# Shaping a nanobody against an ascovirus endonuclease

Our target is the 13 kDa GIY-YIG-like endonuclease from Ascovirus.

Here is its sequence: MADKNGWKLYMIQMVNGNIYTGASKDVERRFKMHCSGRGAKCLRGAQGLRLIWTSDETFTKSEALSLEYRLKRACDHHAKLIVSYCRPKDVRAFLSMTRKERSEMLKMKAAE

And here is our starting nanobody, numbered sequentially rather than by an antibody scheme: EVQLVESGGGLVQAGGSLRLSCVASGIDLPLLGMAWYRQPPGNERDWVATIDIFGTGYADSVKGRFTVSRDNAKNTLYLQMNSLEPEDTATYYCWDRVNKIWGQGTLVTVSS

Here is the predicted structure of the unmutated complex.
Amino acid sequence: MADKNGWKLYMIQMVNGNIYTGASKDVERRFKMHCSGRGAKCLRGAQGLRLIWTSDETFTKSEALSLEYRLKRACDHHAKLIVSYCRPKDVRAFLSMTRKERSEMLKMKAAE
Amino acid sequence: EVQLVESGGGLVQAGGSLRLSCVASGIDLPLLGMAWYRQPPGNERDWVATIDIFGTGYADSVKGRFTVSRDNAKNTLYLQMNSLEPEDTATYYCWDRVNKIWGQGTLVTVSS
Repeated sequence: MADKNGWKLYMIQMVNGNIYTGASKDVERRFKMHCSGRGAKCLRGAQGLRLIWTSDETFTKSEALSLEYRLKRACDHHAKLIVSYCRPKDVRAFLSMTRKERSEMLKMKAAE
Repeated sequence: EVQLVESGGGLVQAGGSLRLSCVASGIDLPLLGMAWYRQPPGNERDWVATIDIFGTGYADSVKGRFTVSRDNAKNTLYLQMNSLEPEDTATYYCWDRVNKIWGQGTLVTVSS
């Protein structure tokens, strides 16, 4: 069983385009909690929530929470759109990219 | 330098239509998150519509009546406003989330 490494990162988009970053062992269940208003405070009352990204990688709880913090603090809105649209296989590599490298990744992906 | 210039505002009768434009220069905005906001007289600036790489979103008060779109060749963001009501009277602003730049605003007045 991959229980210790079952945590994933995810992004939810609100109807106004704002993006919420989270980590969970069961992203689908956590997303349903957000939609019902029982999840994160900043999502309560929000309508039209969309789960736009779930990481392909799994992590330990400690790793996922650390990466969630880094995604929340180190990434602006533009970077959050890029990770969600481009779906990089390696989240740590994405976090180490410069803004220029991320923008180039977006341009390459959008041209497909 | 990045510039946002709105146009197309004016006086219109209730039930009428108006199309606002926001011309962007200095960057390729079709890959960036853009939004329309409005500020009714004596009130705070309210979100109206968003367009980004995942699609569009609308405030409940305008859904079904307003359509946000863009023309990549003209680097221009549009807001098509139909079935206008006196409550839609406001100064309308385009917003670039990446560069955190507001346009100058264009006044829309809807008379009964």

All structures and binding effects here are model predictions, so experiments might show something different.

## 1. I53E

Upon I53E, the complex is predicted to form far less readily. Ile53, in the binder's CDR2, rests against the target's Tyr85, and with glutamate there is no reliable pose. Presumably a charge is a poor substitute for a hydrocarbon beside that ring. The starting design remains our best so far, the incumbent.

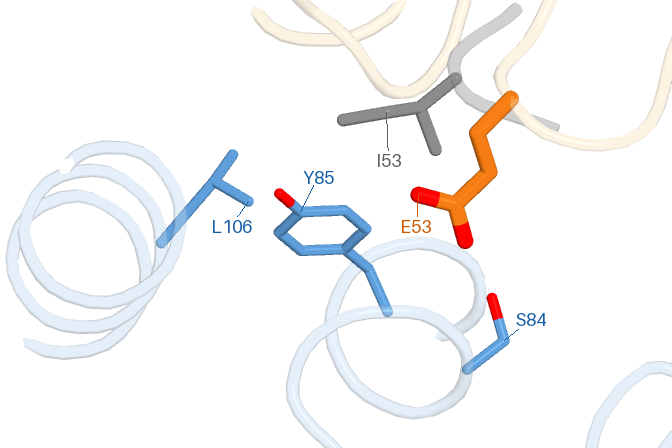
I53E near the target's Ser84, Tyr85 and Leu106, with the old side chain gray, the new one orange and target residues blue. In every panel, a dashed line is a polar contact in that particular model; some don't hold up in repeat predictions, and the text doesn't count them.

## 2. I53V

Binding-wise, the I53V design is predicted to be impaired. Valine still meets the target's Tyr85, and the binder's Phe54 even adds a contact with target Gln13. The contacts don't explain the loss, though the shorter side chain may fit less snugly. We keep isoleucine.

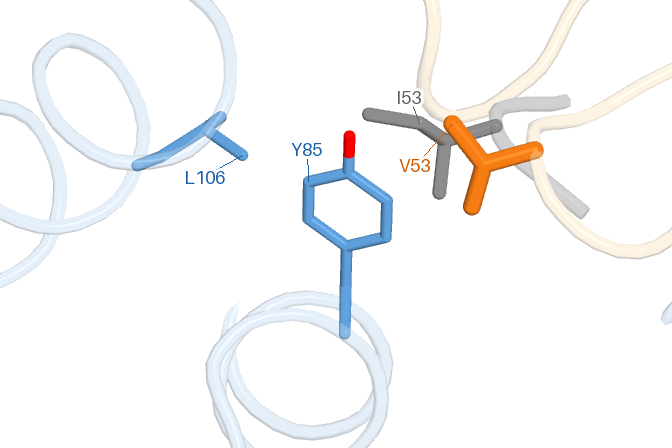
I53V beside the target's Tyr85 and Leu106.

## 3. D52N, I53W and F54Q

Were the binder to take on D52N, I53W and F54Q, we would expect a large loss of binding. In the incumbent's CDR2, Asp52 hydrogen-bonds to target Gln13, and Ile53 touches target Tyr85. Phe54 nestles among the target's Ile52, Leu81, Ser84 and Tyr85, while its backbone bonds to target Arg50. The mutant cannot be placed with confidence, and we cannot single out a culprit.

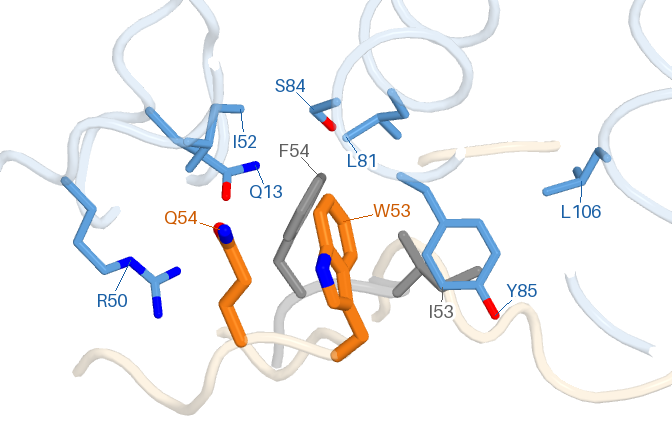
F54Q and I53W, with target residues including Ile52, Leu81 and Tyr85.

## 4. D52T, F54W and R97T

With D52T, F54W and R97T, the modelled complex forms much less readily. Besides altering two CDR2 contacts, this design removes Arg97 from CDR3, where it bonds to the backbone of target Asn16 and lies against Gly17 and His77. No convincing pose emerges. Tryptophan may be too bulky, or the threonines too short, but those effects are tangled together.

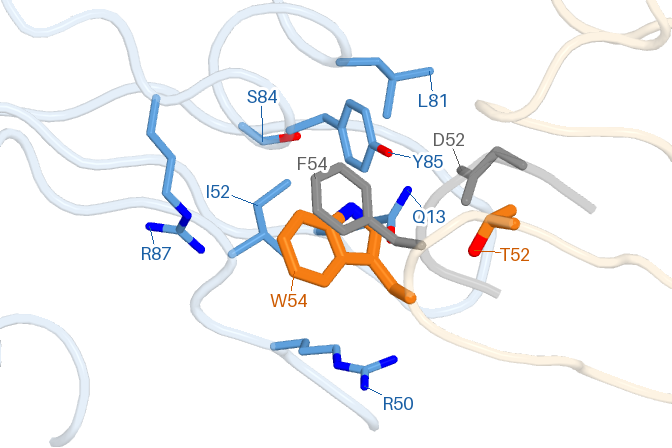
F54W and D52T, with target residues including Gln13, Leu81 and Tyr85.

## 5. F54P

In terms of predicted binding, F54P is severely impaired. Phenylalanine offers a ring to the target's largely hydrophobic patch around Leu81 and a backbone bond to target Arg50, whereas proline yields no dependable pose. It both removes the ring and constrains the backbone, and either could matter.

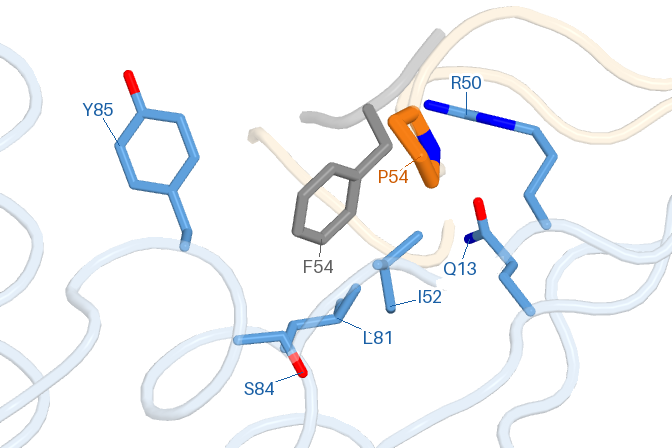
F54P laid onto the earlier design's pose, near the target's Arg50, Ile52, Leu81 and Tyr85.

## 6. G33A

Were the binder to adopt G33A, the predicted result would be a large improvement in binding. Gly33, in CDR1, has no consistent contact with the target, and alanine only grazes the target's His77 and Leu81.

So why such a gain? Those light contacts hardly account for it. The methyl group may fill a small gap, or steady the loop, since alanine allows fewer backbone conformations than glycine. This design becomes the incumbent.

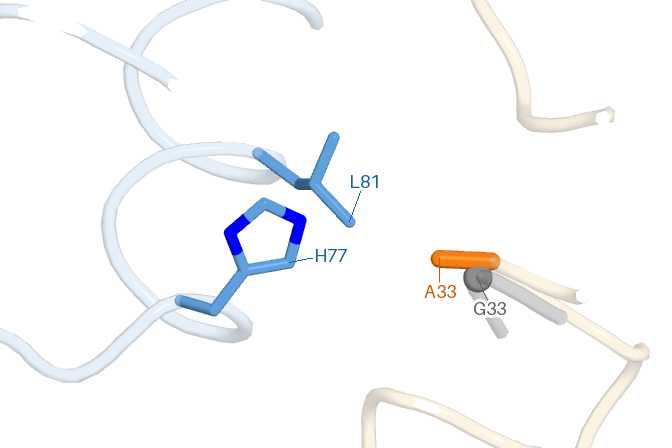
G33A beside the target's His77 and Leu81.

## 7. A33V

Upon A33V, the complex is computed to form far less readily. Where alanine just brushes the target's His77 and Leu81, valine leaves us without a trustworthy pose. We can infer that there is room for a methyl group but not for a branched side chain. Alanine stays.

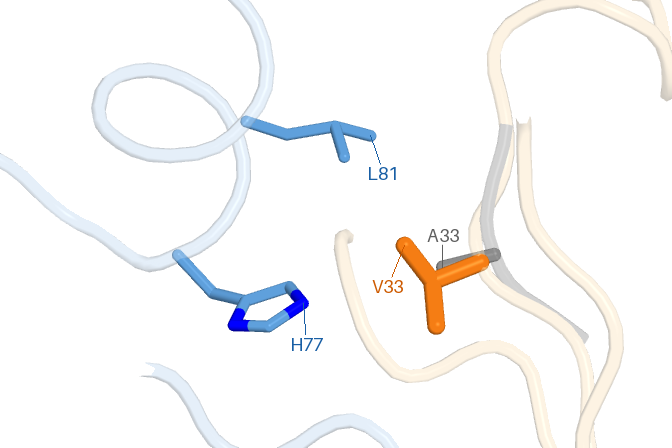
A33V beside the target's His77 and Leu81.

## 8. T50R

Binding-wise, the T50R design is predicted to be improved. In CDR2, Thr50 touches target Asn16 and bonds to its backbone. Arginine bonds instead to the backbone of target Val15 and lies along both Asn16 and Gly17. Its longer reach over this loop seems to outweigh having a like charge nearby, the target's own Arg50. We carry T50R forward alongside G33A.

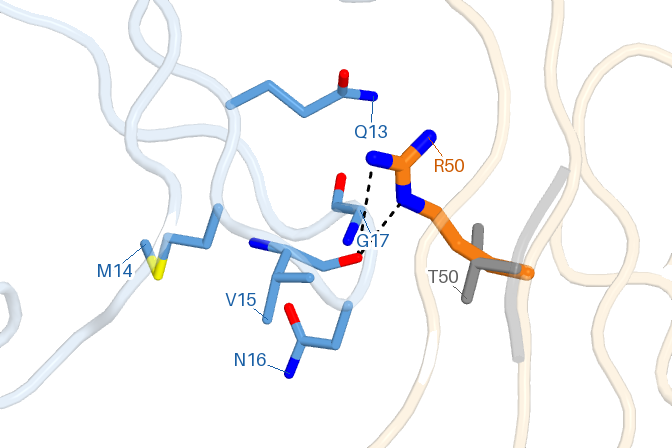
T50R, with the target's Gln13 through Gly17.

## 9. A33V, G57L and V98T

If the binder took on A33V, G57L and V98T, we would expect binding to fall sharply. In the incumbent, Ala33 skims target His77 and Leu81, Gly57 in CDR2 skims target Val15, and Val98 in CDR3 leans on target His78. The mutant has no clear placement. Since A33V already fares badly alone, we learn little about the other two mutations.

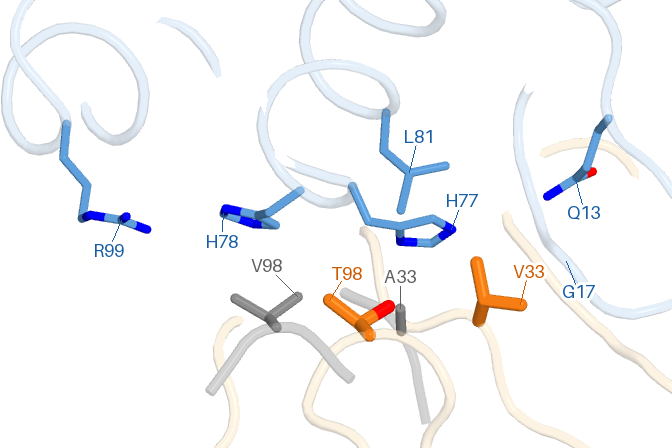
A33V and V98T, with target residues including His77, His78 and Leu81.

## 10. R97K

After R97K, the modelled complex forms about as readily as before. In the current incumbent, Arg97 hydrogen-bonds to target Asn18 and sits against both it and His77. Lysine loses the packing against Asn18 but keeps the bond and the His77 contact, which suggests that either long, positive side chain will serve. The incumbent stands.

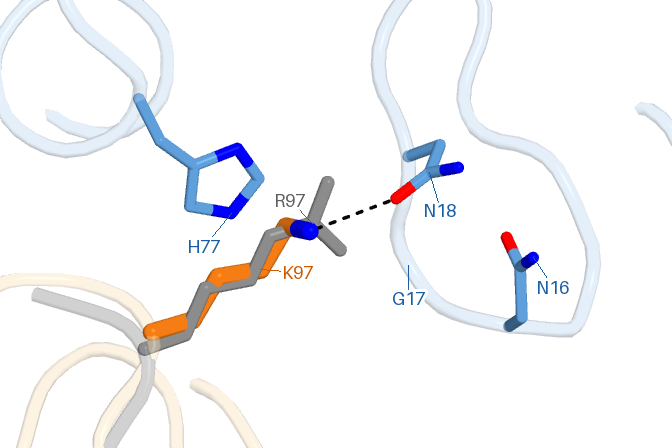
R97K near the target's Asn16, Gly17, Asn18 and His77.

## 11. R50K

As for predicted binding, R50K is essentially unchanged. Lysine still covers the target's Asn16 and Gly17, but trades the bond to the Val15 backbone for one to target Gln13, which the binder's Phe54 now touches too. Covering the loop may matter more than the exact bonding partner. We stay with arginine.

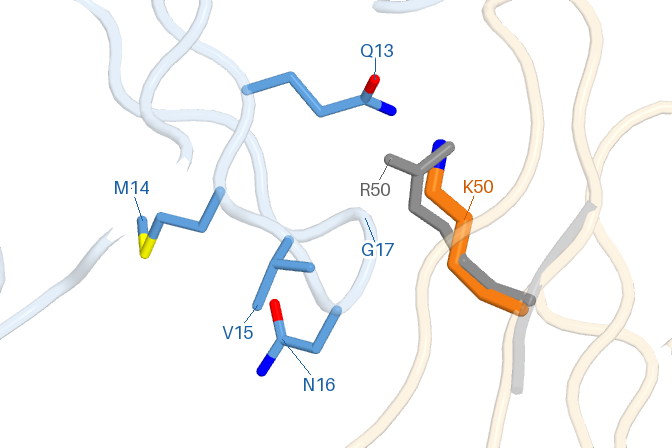
R50K, with the target's Gln13 through Gly17.

## 12. R97P

Were the binder to take on R97P, the computed result would be a large loss of binding. Proline keeps the contact with target His77, but gives up both the bond to target Asn18 and the packing against it. Since lysine keeps that bond and is tolerated, the bond looks valuable, although proline also removes a charge and may distort CDR3.

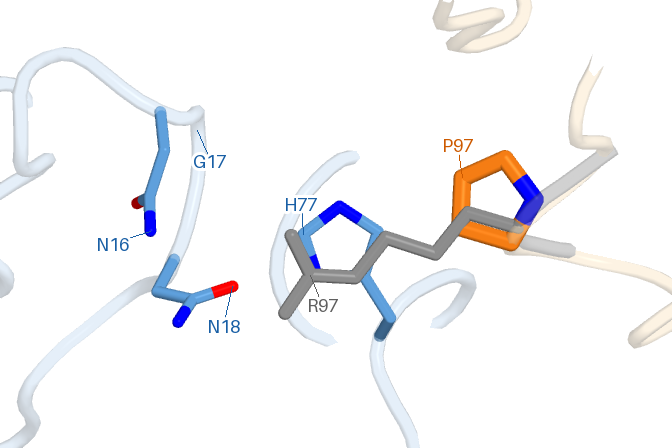
R97P near the target's Asn16, Gly17, Asn18 and His77.

## 13. F54E

Upon F54E, the complex is expected to form less readily. Glutamate retains the backbone bond to target Arg50 and the contact with target Ile52. It also gains hydrogen bonds to the target's Ser84 and Tyr85 backbone, but the ring's packing against Leu81, Ser84 and Tyr85 is gone. Apparently, new polar bonds don't repay the lost hydrophobic contact.

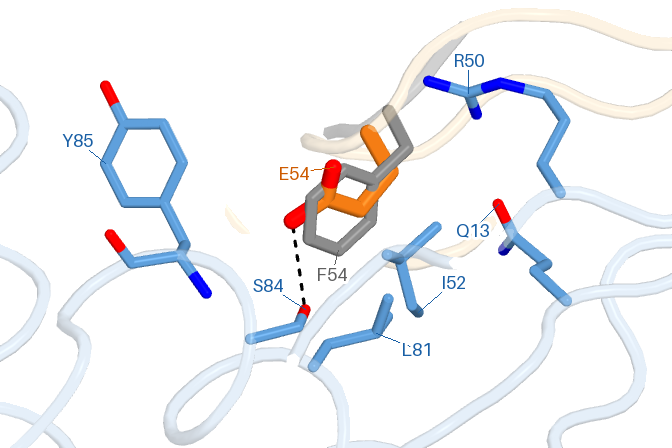
F54E among target residues including Ile52, Leu81, Ser84 and Tyr85.

## 14. L29W, A33V and G57Y

Binding-wise, the design with L29W, A33V and G57Y is predicted to be greatly impaired. Leu29, in CDR1, has no lasting target contact, and the binder's Ala33 and Gly57 make only glancing ones. Enlarging all three gives no credible pose. Once again, valine at position 33 could be enough to explain it.

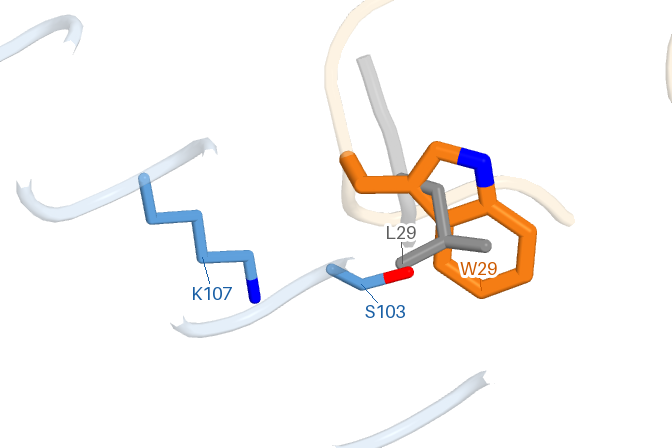
L29W laid onto the earlier design's pose, near the target's Ser103 and Lys107.

## 15. I53V, R97K and V98D

Were the binder to acquire I53V, R97K and V98D, we would expect an improvement in binding. Val53 keeps the incumbent's contacts with target Leu81 and Tyr85, and Lys97 keeps those with target Asn18 and His77. Asp98 still leans on target His78, but now hydrogen-bonds to it as well, and its backbone bonds to target Arg99.

Elsewhere, the binder's Leu31 picks up the target's Lys107 and Ala110, and the binder's Arg50 is no longer close to the target's Arg50. It is tempting to credit aspartate, since neither companion helps in its earlier test, but V98D is never tried alone. All three mutations pass into the new incumbent.

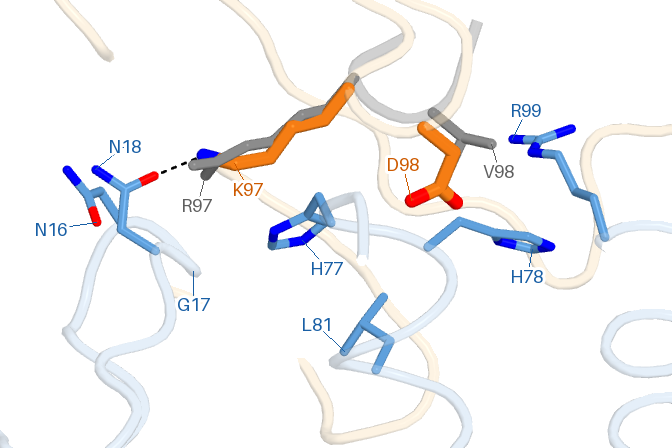
R97K and V98D, with target residues including Asn18, His77, His78 and Arg99.

## 16. V53M, F54M and G57E

With V53M, F54M and G57E, the complex is predicted to form far less readily. Some contacts are gained: the binder's Met53 reaches target Leu106, its Glu57 settles against target Val15, and its Arg50 meets target Gln13. But position 54 loses target Leu81 and the backbone bond to target Arg50, and the binder's Asn99 loses its bond to target Arg99. These losses plausibly dominate, though we cannot blame any one mutation.

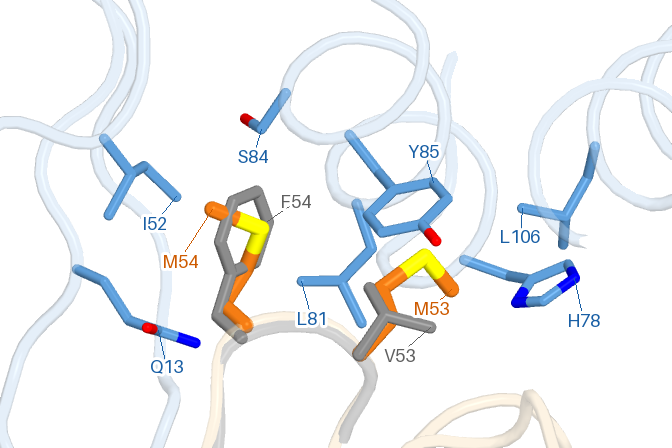
F54M and V53M, with target residues including Leu81, Tyr85 and Leu106.

## What this target wants

Our best overall is design 15, which carries G33A, T50R, I53V, R97K and V98D and is predicted to bind far better than the start.

Here is its sequence: EVQLVESGGGLVQAGGSLRLSCVASGIDLPLLAMAWYRQPPGNERDWVARIDVFGTGYADSVKGRFTVSRDNAKNTLYLQMNSLEPEDTATYYCWDKDNKIWGQGTLVTVSS

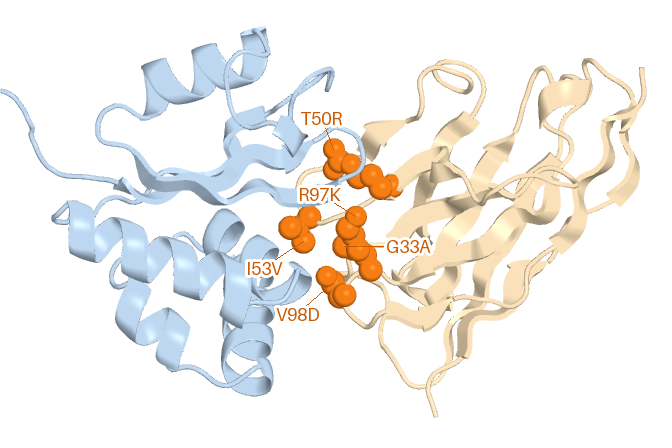
The final complex, with the target pale blue, the binder pale orange and the side chains that differ from the start as orange spheres.

So what do the predictions favor? Against the target's helical surface around Leu81 and Tyr85, they favor phenylalanine at binder position 54 and a branched hydrophobic residue at 53, where isoleucine beats valine when nothing else changes. At position 33, they prefer alanine to both glycine and valine.

Around that core, they favor polar side chains with reach: arginine or lysine at binder position 50, along the target's Asn16 and Gly17, and again at 97, bonding to target Asn18. Aspartate at 98 appears to suit target His78, at least in the combination tried. The binder's Leu31, Trp47, Asp52 and Asn99 complete the modelled interface, though none is tested alone.

And they argue against proline at 54 or 97, glutamate at 53 or 54, and valine at 33. Above all, they favor keeping the Phe54 ring in place and building hydrogen bonds around it.